The target is the KH-like domain of the GTPase Der from Pelodictyon phaeoclathratiforme.

Target sequence: RKISTSVLNKFLEEALSHTHPSTKSGKELKIKYMTQINAAWPVFAFFCNDPLLVQANFRKFLENKLREHFSLEGVPISMRFMQK

Starting minibinder sequence: MSLRRRLARLARRLAAIVRRLARRIARTRSPRRRARYAELGVEAADDYEDTLYELLSRGFITDDEEHRLMHEGAEGAARRARQ

All structures and binding changes described here are computed predictions, not laboratory measurements.

## Design 1

If the variant with R24->L and E49->N were built, would it bind better than the starting design?

Prediction: Probably not; it falls short, leaving the start as the running best. Binder R24 in helix 1 has no steady partner, but E49 in helix 2 forms a salt bridge with target R59 and a hydrogen bond to the backbone of target F81. Asparagine cannot keep the charge pairing, but the variant has no reliable modelled pose, so the cause remains open.

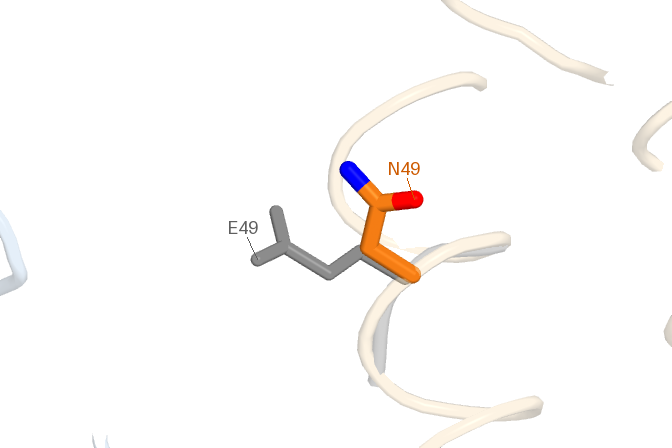
E49->N, with the old binder overlaid on the new pose, the old side chain gray and the new orange; target residues, blue elsewhere, are too distant to draw. In every panel, a dashed line is a polar contact in that particular model; the text counts only contacts that most of the models share.

## Design 2

What is the net effect on binding of A78->H?

Prediction: A net loss, and the edit is dropped. Binder A78 lies in a loop and just grazes target A39. Histidine may be too bulky there, though the variant's placement is too uncertain to show it.

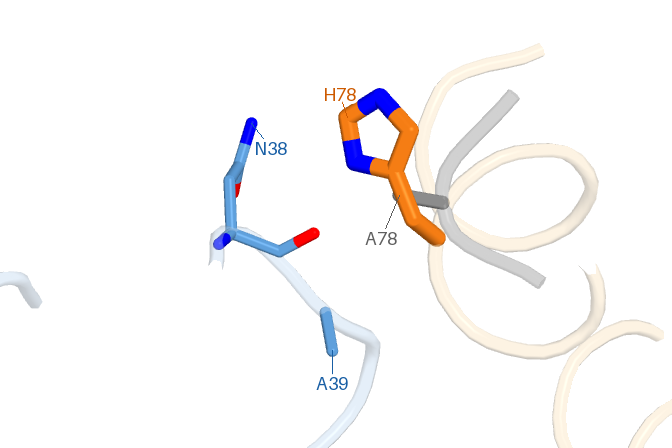
A78->H with target N38 and A39.

## Design 3

How would you characterise the effect of A22->F and A38->M on binding?

Prediction: Unfavourable; binding is expected to suffer, and neither edit stays. Binder A22 in helix 1 lightly touches target A40 and W41, while binder A38 in helix 2 rests against target W41 and P76. Larger side chains may crowd this patch, but no dependable pose emerges.

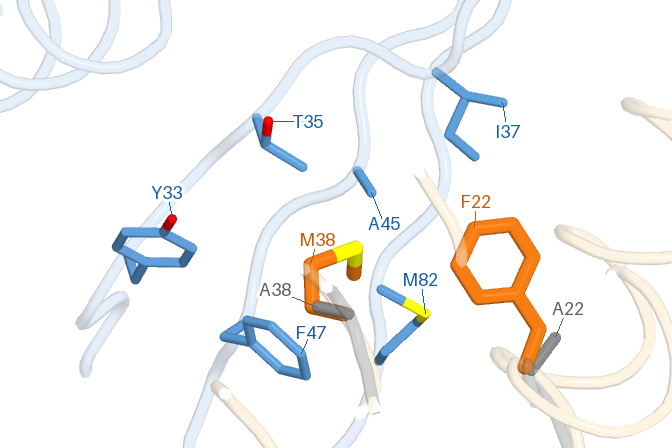
A22->F and A38->M, with the old binder overlaid on the new pose, and target Y33, T35, I37, A45, F47 and M82.

## Design 4

Would a variant carrying E66->Y and H67->N beat the running best at binding?

Prediction: Most likely yes, by a wide margin, and it becomes the running best. In helix 3, binder E66 hardly reaches target F81, whereas Y66 lies against target P51 and hydrogen-bonds to the F81 backbone. Tyrosine plausibly suits this spot by offering both a ring for packing and a polar tip.

Binder N67 keeps the histidine's hydrogen bond to the backbone of target Q83, and packs against Q83 instead of target F47 and M82. Elsewhere, binder E49 switches its salt bridge from target R59 to R80, and binder Y53 loses its bond to the target F81 backbone. Neither edit can be credited alone.

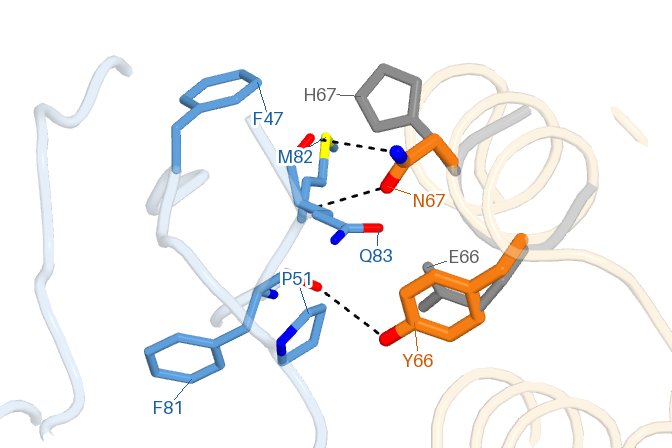
E66->Y and H67->N with target F47, P51, F81, M82 and Q83.

## Design 5

What happens to binding overall with G41->W and Y53->L?

Prediction: A large loss, so the running best stands. In helix 2, binder G41 skims target W41, while binder Y53 packs against target L52 and hydrogen-bonds to its backbone. Leucine's side chain cannot make that bond, and tryptophan may not fit where glycine sits. The variant cannot be placed reliably, so the cause is uncertain.

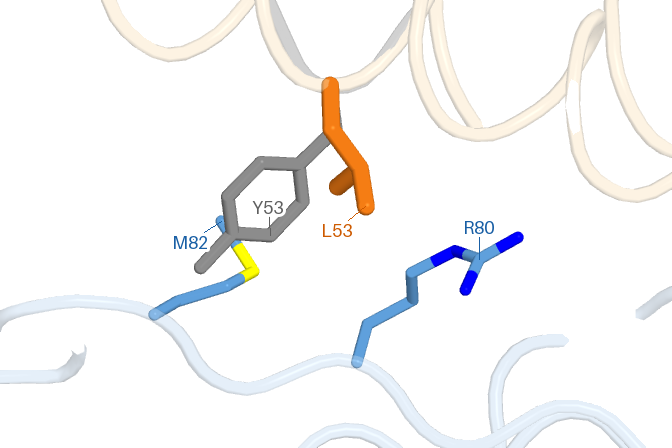
Y53->L, with the old binder overlaid on the new pose, and target R80 and M82.

## Design 6

How do E39->I and Y66->D affect binding?

Prediction: The effect is neutral, and neither is kept. In helix 2, binder I39 makes less contact with target P76 than E39 does. Binder D66 loses the tyrosine's contacts with target P51 and F81. Among other shifts, salt bridges form from binder D46 to target R80 and from binder E49 to target R59, which may compensate.

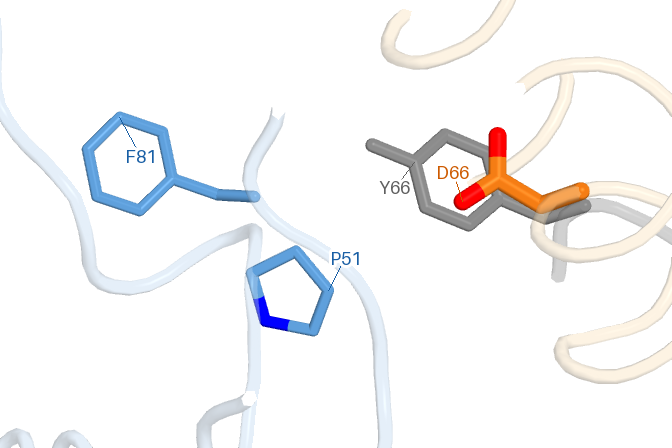
Y66->D with target P51 and F81.

## Design 7

If built, would the variant with G41->W and A45->F outdo the running best?

Prediction: Probably not; it falls far short and is set aside. Both small helix 2 residues lightly touch target W41, and binder A45 also grazes target S78. Two large rings could hold the helix off this surface, though there is no trustworthy pose to confirm it.

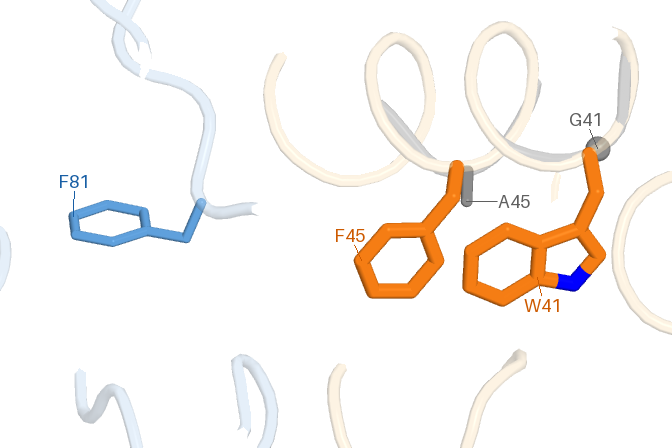
G41->W and A45->F, with the old binder overlaid on the new pose, and target F81.

## Design 8

What net change in binding follows from A38->W and N67->E?

Prediction: A large loss; both edits are dropped. Tryptophan may overfill the space where binder A38 meets target W41 and P76. Glutamate's side chain cannot donate a hydrogen bond, which may matter where binder N67 bonds to the backbone of target Q83. With the new pose uncertain, either could be responsible.

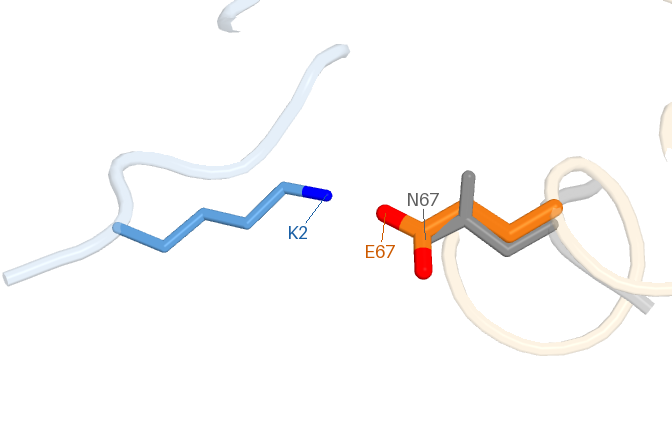
N67->E, with the old binder overlaid on the new pose, and target K2.

## Design 9

How would you describe the effect of A38->M and G41->W on binding?

Prediction: Strongly unfavourable, leaving the running best unchanged. Binder A38 and G41 sit a helical turn apart, facing target W41, and their replacements yield no reliable pose. Every design enlarging either has fared worse, suggesting a tight fit, although neither is edited alone.

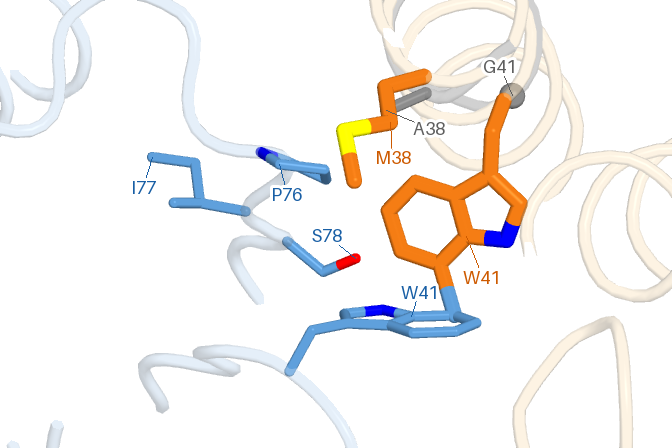
A38->M and G41->W, with the old binder overlaid on the new pose, and target W41, P76, I77 and S78.

## Design 10

Would the M70->Q variant bind better than the running best?

Prediction: Probably not; it falls far behind, so methionine stays. Binder M70 in helix 3 lies against target R80 and M82, and its backbone hydrogen-bonds to R80. Glutamine is similar in length but polar, so lost hydrophobic packing is a likely cause, though the new contacts cannot be modelled with confidence.

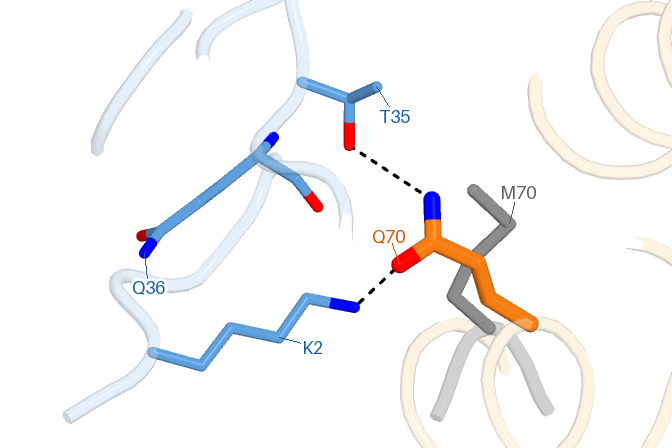
M70->Q, with the old binder overlaid on the new pose, and target K2, T35 and Q36.

## Design 11

On balance, what does Y53->T do to binding?

Prediction: It brings a large gain and gives the new running best. Binder T53 only brushes target L52, giving up the tyrosine's packing and its hydrogen bond to the L52 backbone. Binder S57, a turn further along helix 2, now settles against L52. The smaller residue may let the helix seat better, but the contacts alone do not explain so large a gain.

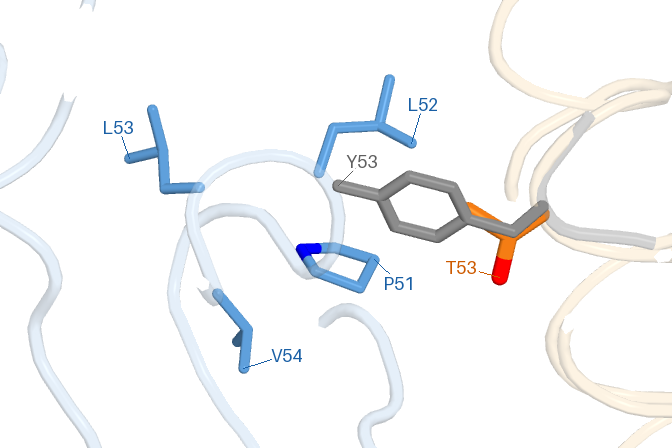
Y53->T with target P51, L52, L53 and V54.

## Design 12

What kind of effect do E39->S and D63->Y have on binding?

Prediction: Favourable; modelled binding improves, and both edits are carried forward. In helix 3, binder D63 packs against target Q83. Y63 keeps that contact, extends across target D50 and P51, and hydrogen-bonds to D50. Binder S39 loses most of the glutamate's contact with target P76. Replacing an acid near D50 with a ring that can donate a hydrogen bond seems the likelier benefit, but the edits are not separated.

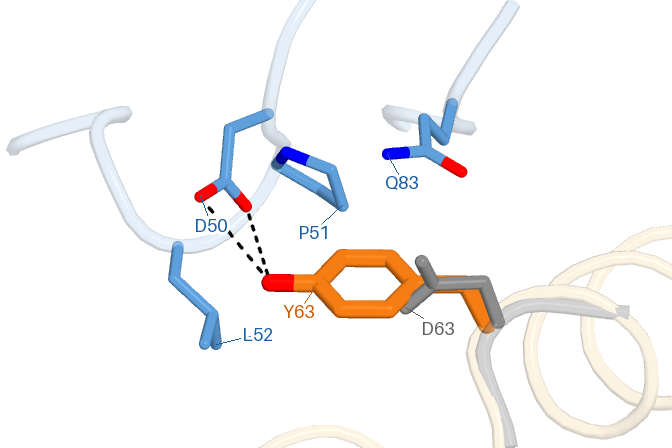
D63->Y with target D50, P51, L52 and Q83.

## Design 13

Assuming the A35->L variant were built, would it beat the running best?

Prediction: Probably not; they are about even, and alanine stays. In helix 2, binder L35 packs against target P76, which A35 scarcely reaches. Binder E75 also gains contact with target A39, V43 and R80, yet the added packing brings no clear predicted benefit.

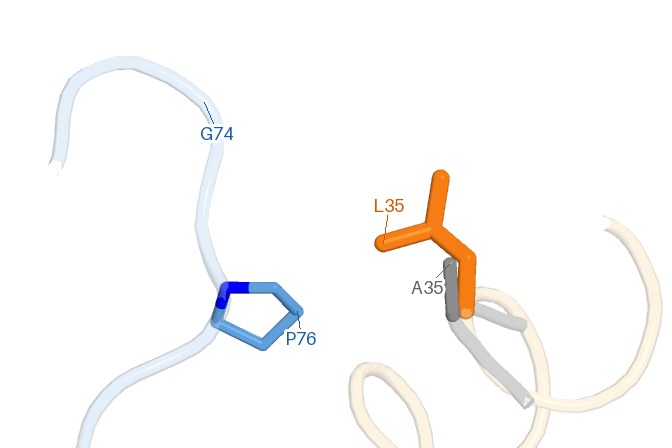
A35->L with target G74 and P76.

## Design 14

What is the net effect on binding of S39->E and S57->R?

Prediction: Essentially none, so neither is kept. Binder E39 regains its packing against target P76, while binder R57 loses most of the serine's contact with target L52. Binder E75 adds contacts, including a salt bridge to target R80. These changes may cancel, or each may matter little.

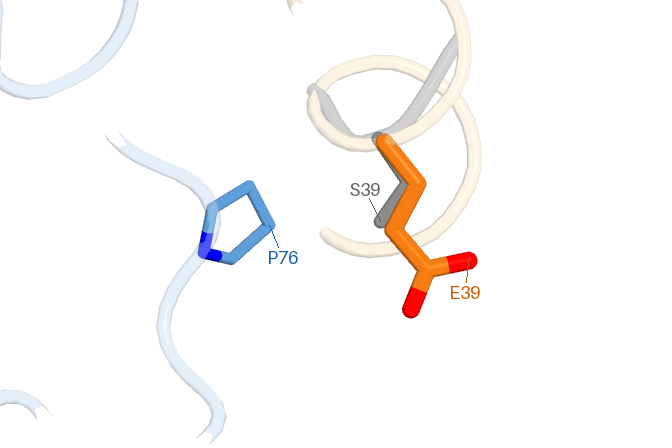
S39->E with target P76.

## Design 15

How would you characterise the effect of H71->F on binding?

Prediction: Neutral, and histidine stays. Binder H71 in helix 3 grazes target I37 and M82, and F71 grazes only M82. Although binder A78 and A81 gain contact with target A39 and A40 respectively, neither ring packs closely, suggesting a peripheral position.

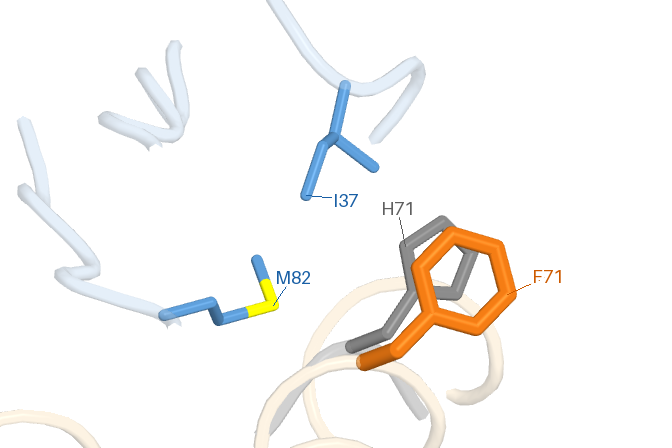
H71->F with target I37 and M82.

## Design 16

Would a variant with E49->A and N67->T bind more tightly than the running best?

Prediction: Probably not; they are roughly level, and the running best stands. Binder A49 loses the salt bridges to target R59 and R80. Binder T67 only skims target M82 and Q83, losing the bond to the Q83 backbone. New contacts may compensate, including a backbone hydrogen bond between binder A77 and target A40.

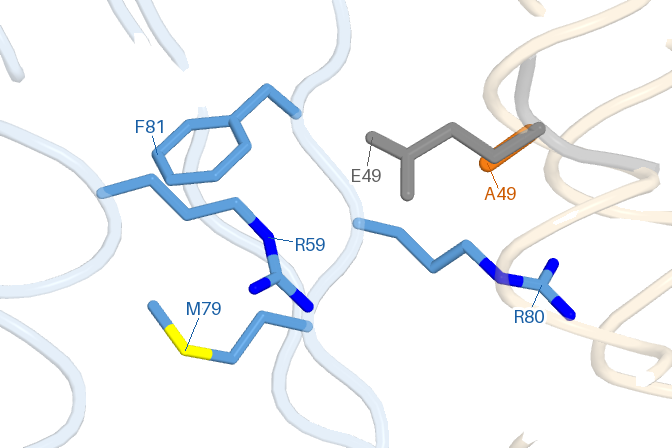
E49->A with target R59, M79, R80 and F81.

## Design 17

What is the overall change in binding with I25->Y and A45->V?

Prediction: A large loss, and neither edit is kept. In helix 1, binder I25 lies against target A40 and W41, but Y25 retains only A40. Binder V45 grazes target W41 and S78 and lacks the backbone hydrogen bond that A45 makes to target R80. Binder V18 and A38 also lose their packing against W41, and binder E49 its salt bridge to target R59, suggesting that added bulk unseats the helices.

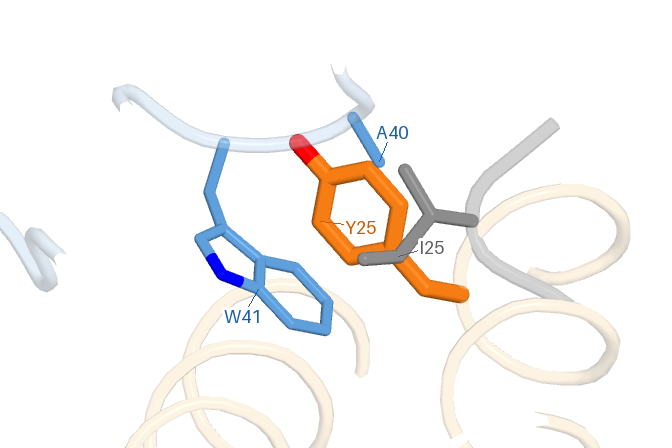
I25->Y with target A40 and W41.

## What the predictions favour

The overall best is design 12, which carries E39->S, Y53->T, D63->Y, E66->Y and H67->N and is predicted to bind far better than the start.

Final sequence: MSLRRRLARLARRLAAIVRRLARRIARTRSPRRRARYASLGVEAADDYEDTLTELLSRGFITYDEYNRLMHEGAEGAARRARQ

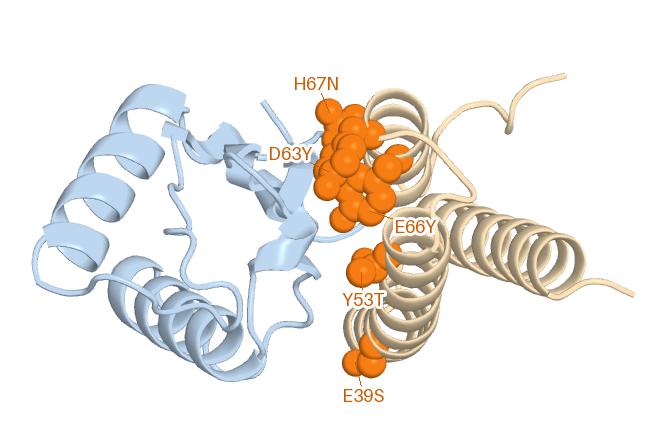
The final complex, with the target pale blue, the binder pale orange and side chains that differ from the start as orange spheres.

Around target W41 and P76, the predictions favour a close hydrophobic fit from binder V18, I25, A38 and V42, with small residues at binder positions 38, 41 and 45. Against target R80 and M82, they favour hydrophobic methionine at binder position 70 over polar glutamine.

Near target D50, P51 and L52, they favour threonine over tyrosine at binder position 53, with binder L56 and S57 resting against L52. The best design also combines packing with hydrogen bonds through binder Y63, Y66 and N67, reaching target D50, P51 and the strand from F81 to Q83. Binder Y66, N67 and the salt-bridging E49 each appear replaceable in paired edits, where other contacts shift.

The predictions argue mainly against added bulk facing target W41, and against histidine at binder position 78. A larger hydrophobic residue at binder position 35, or phenylalanine at 71, offers no expected advantage.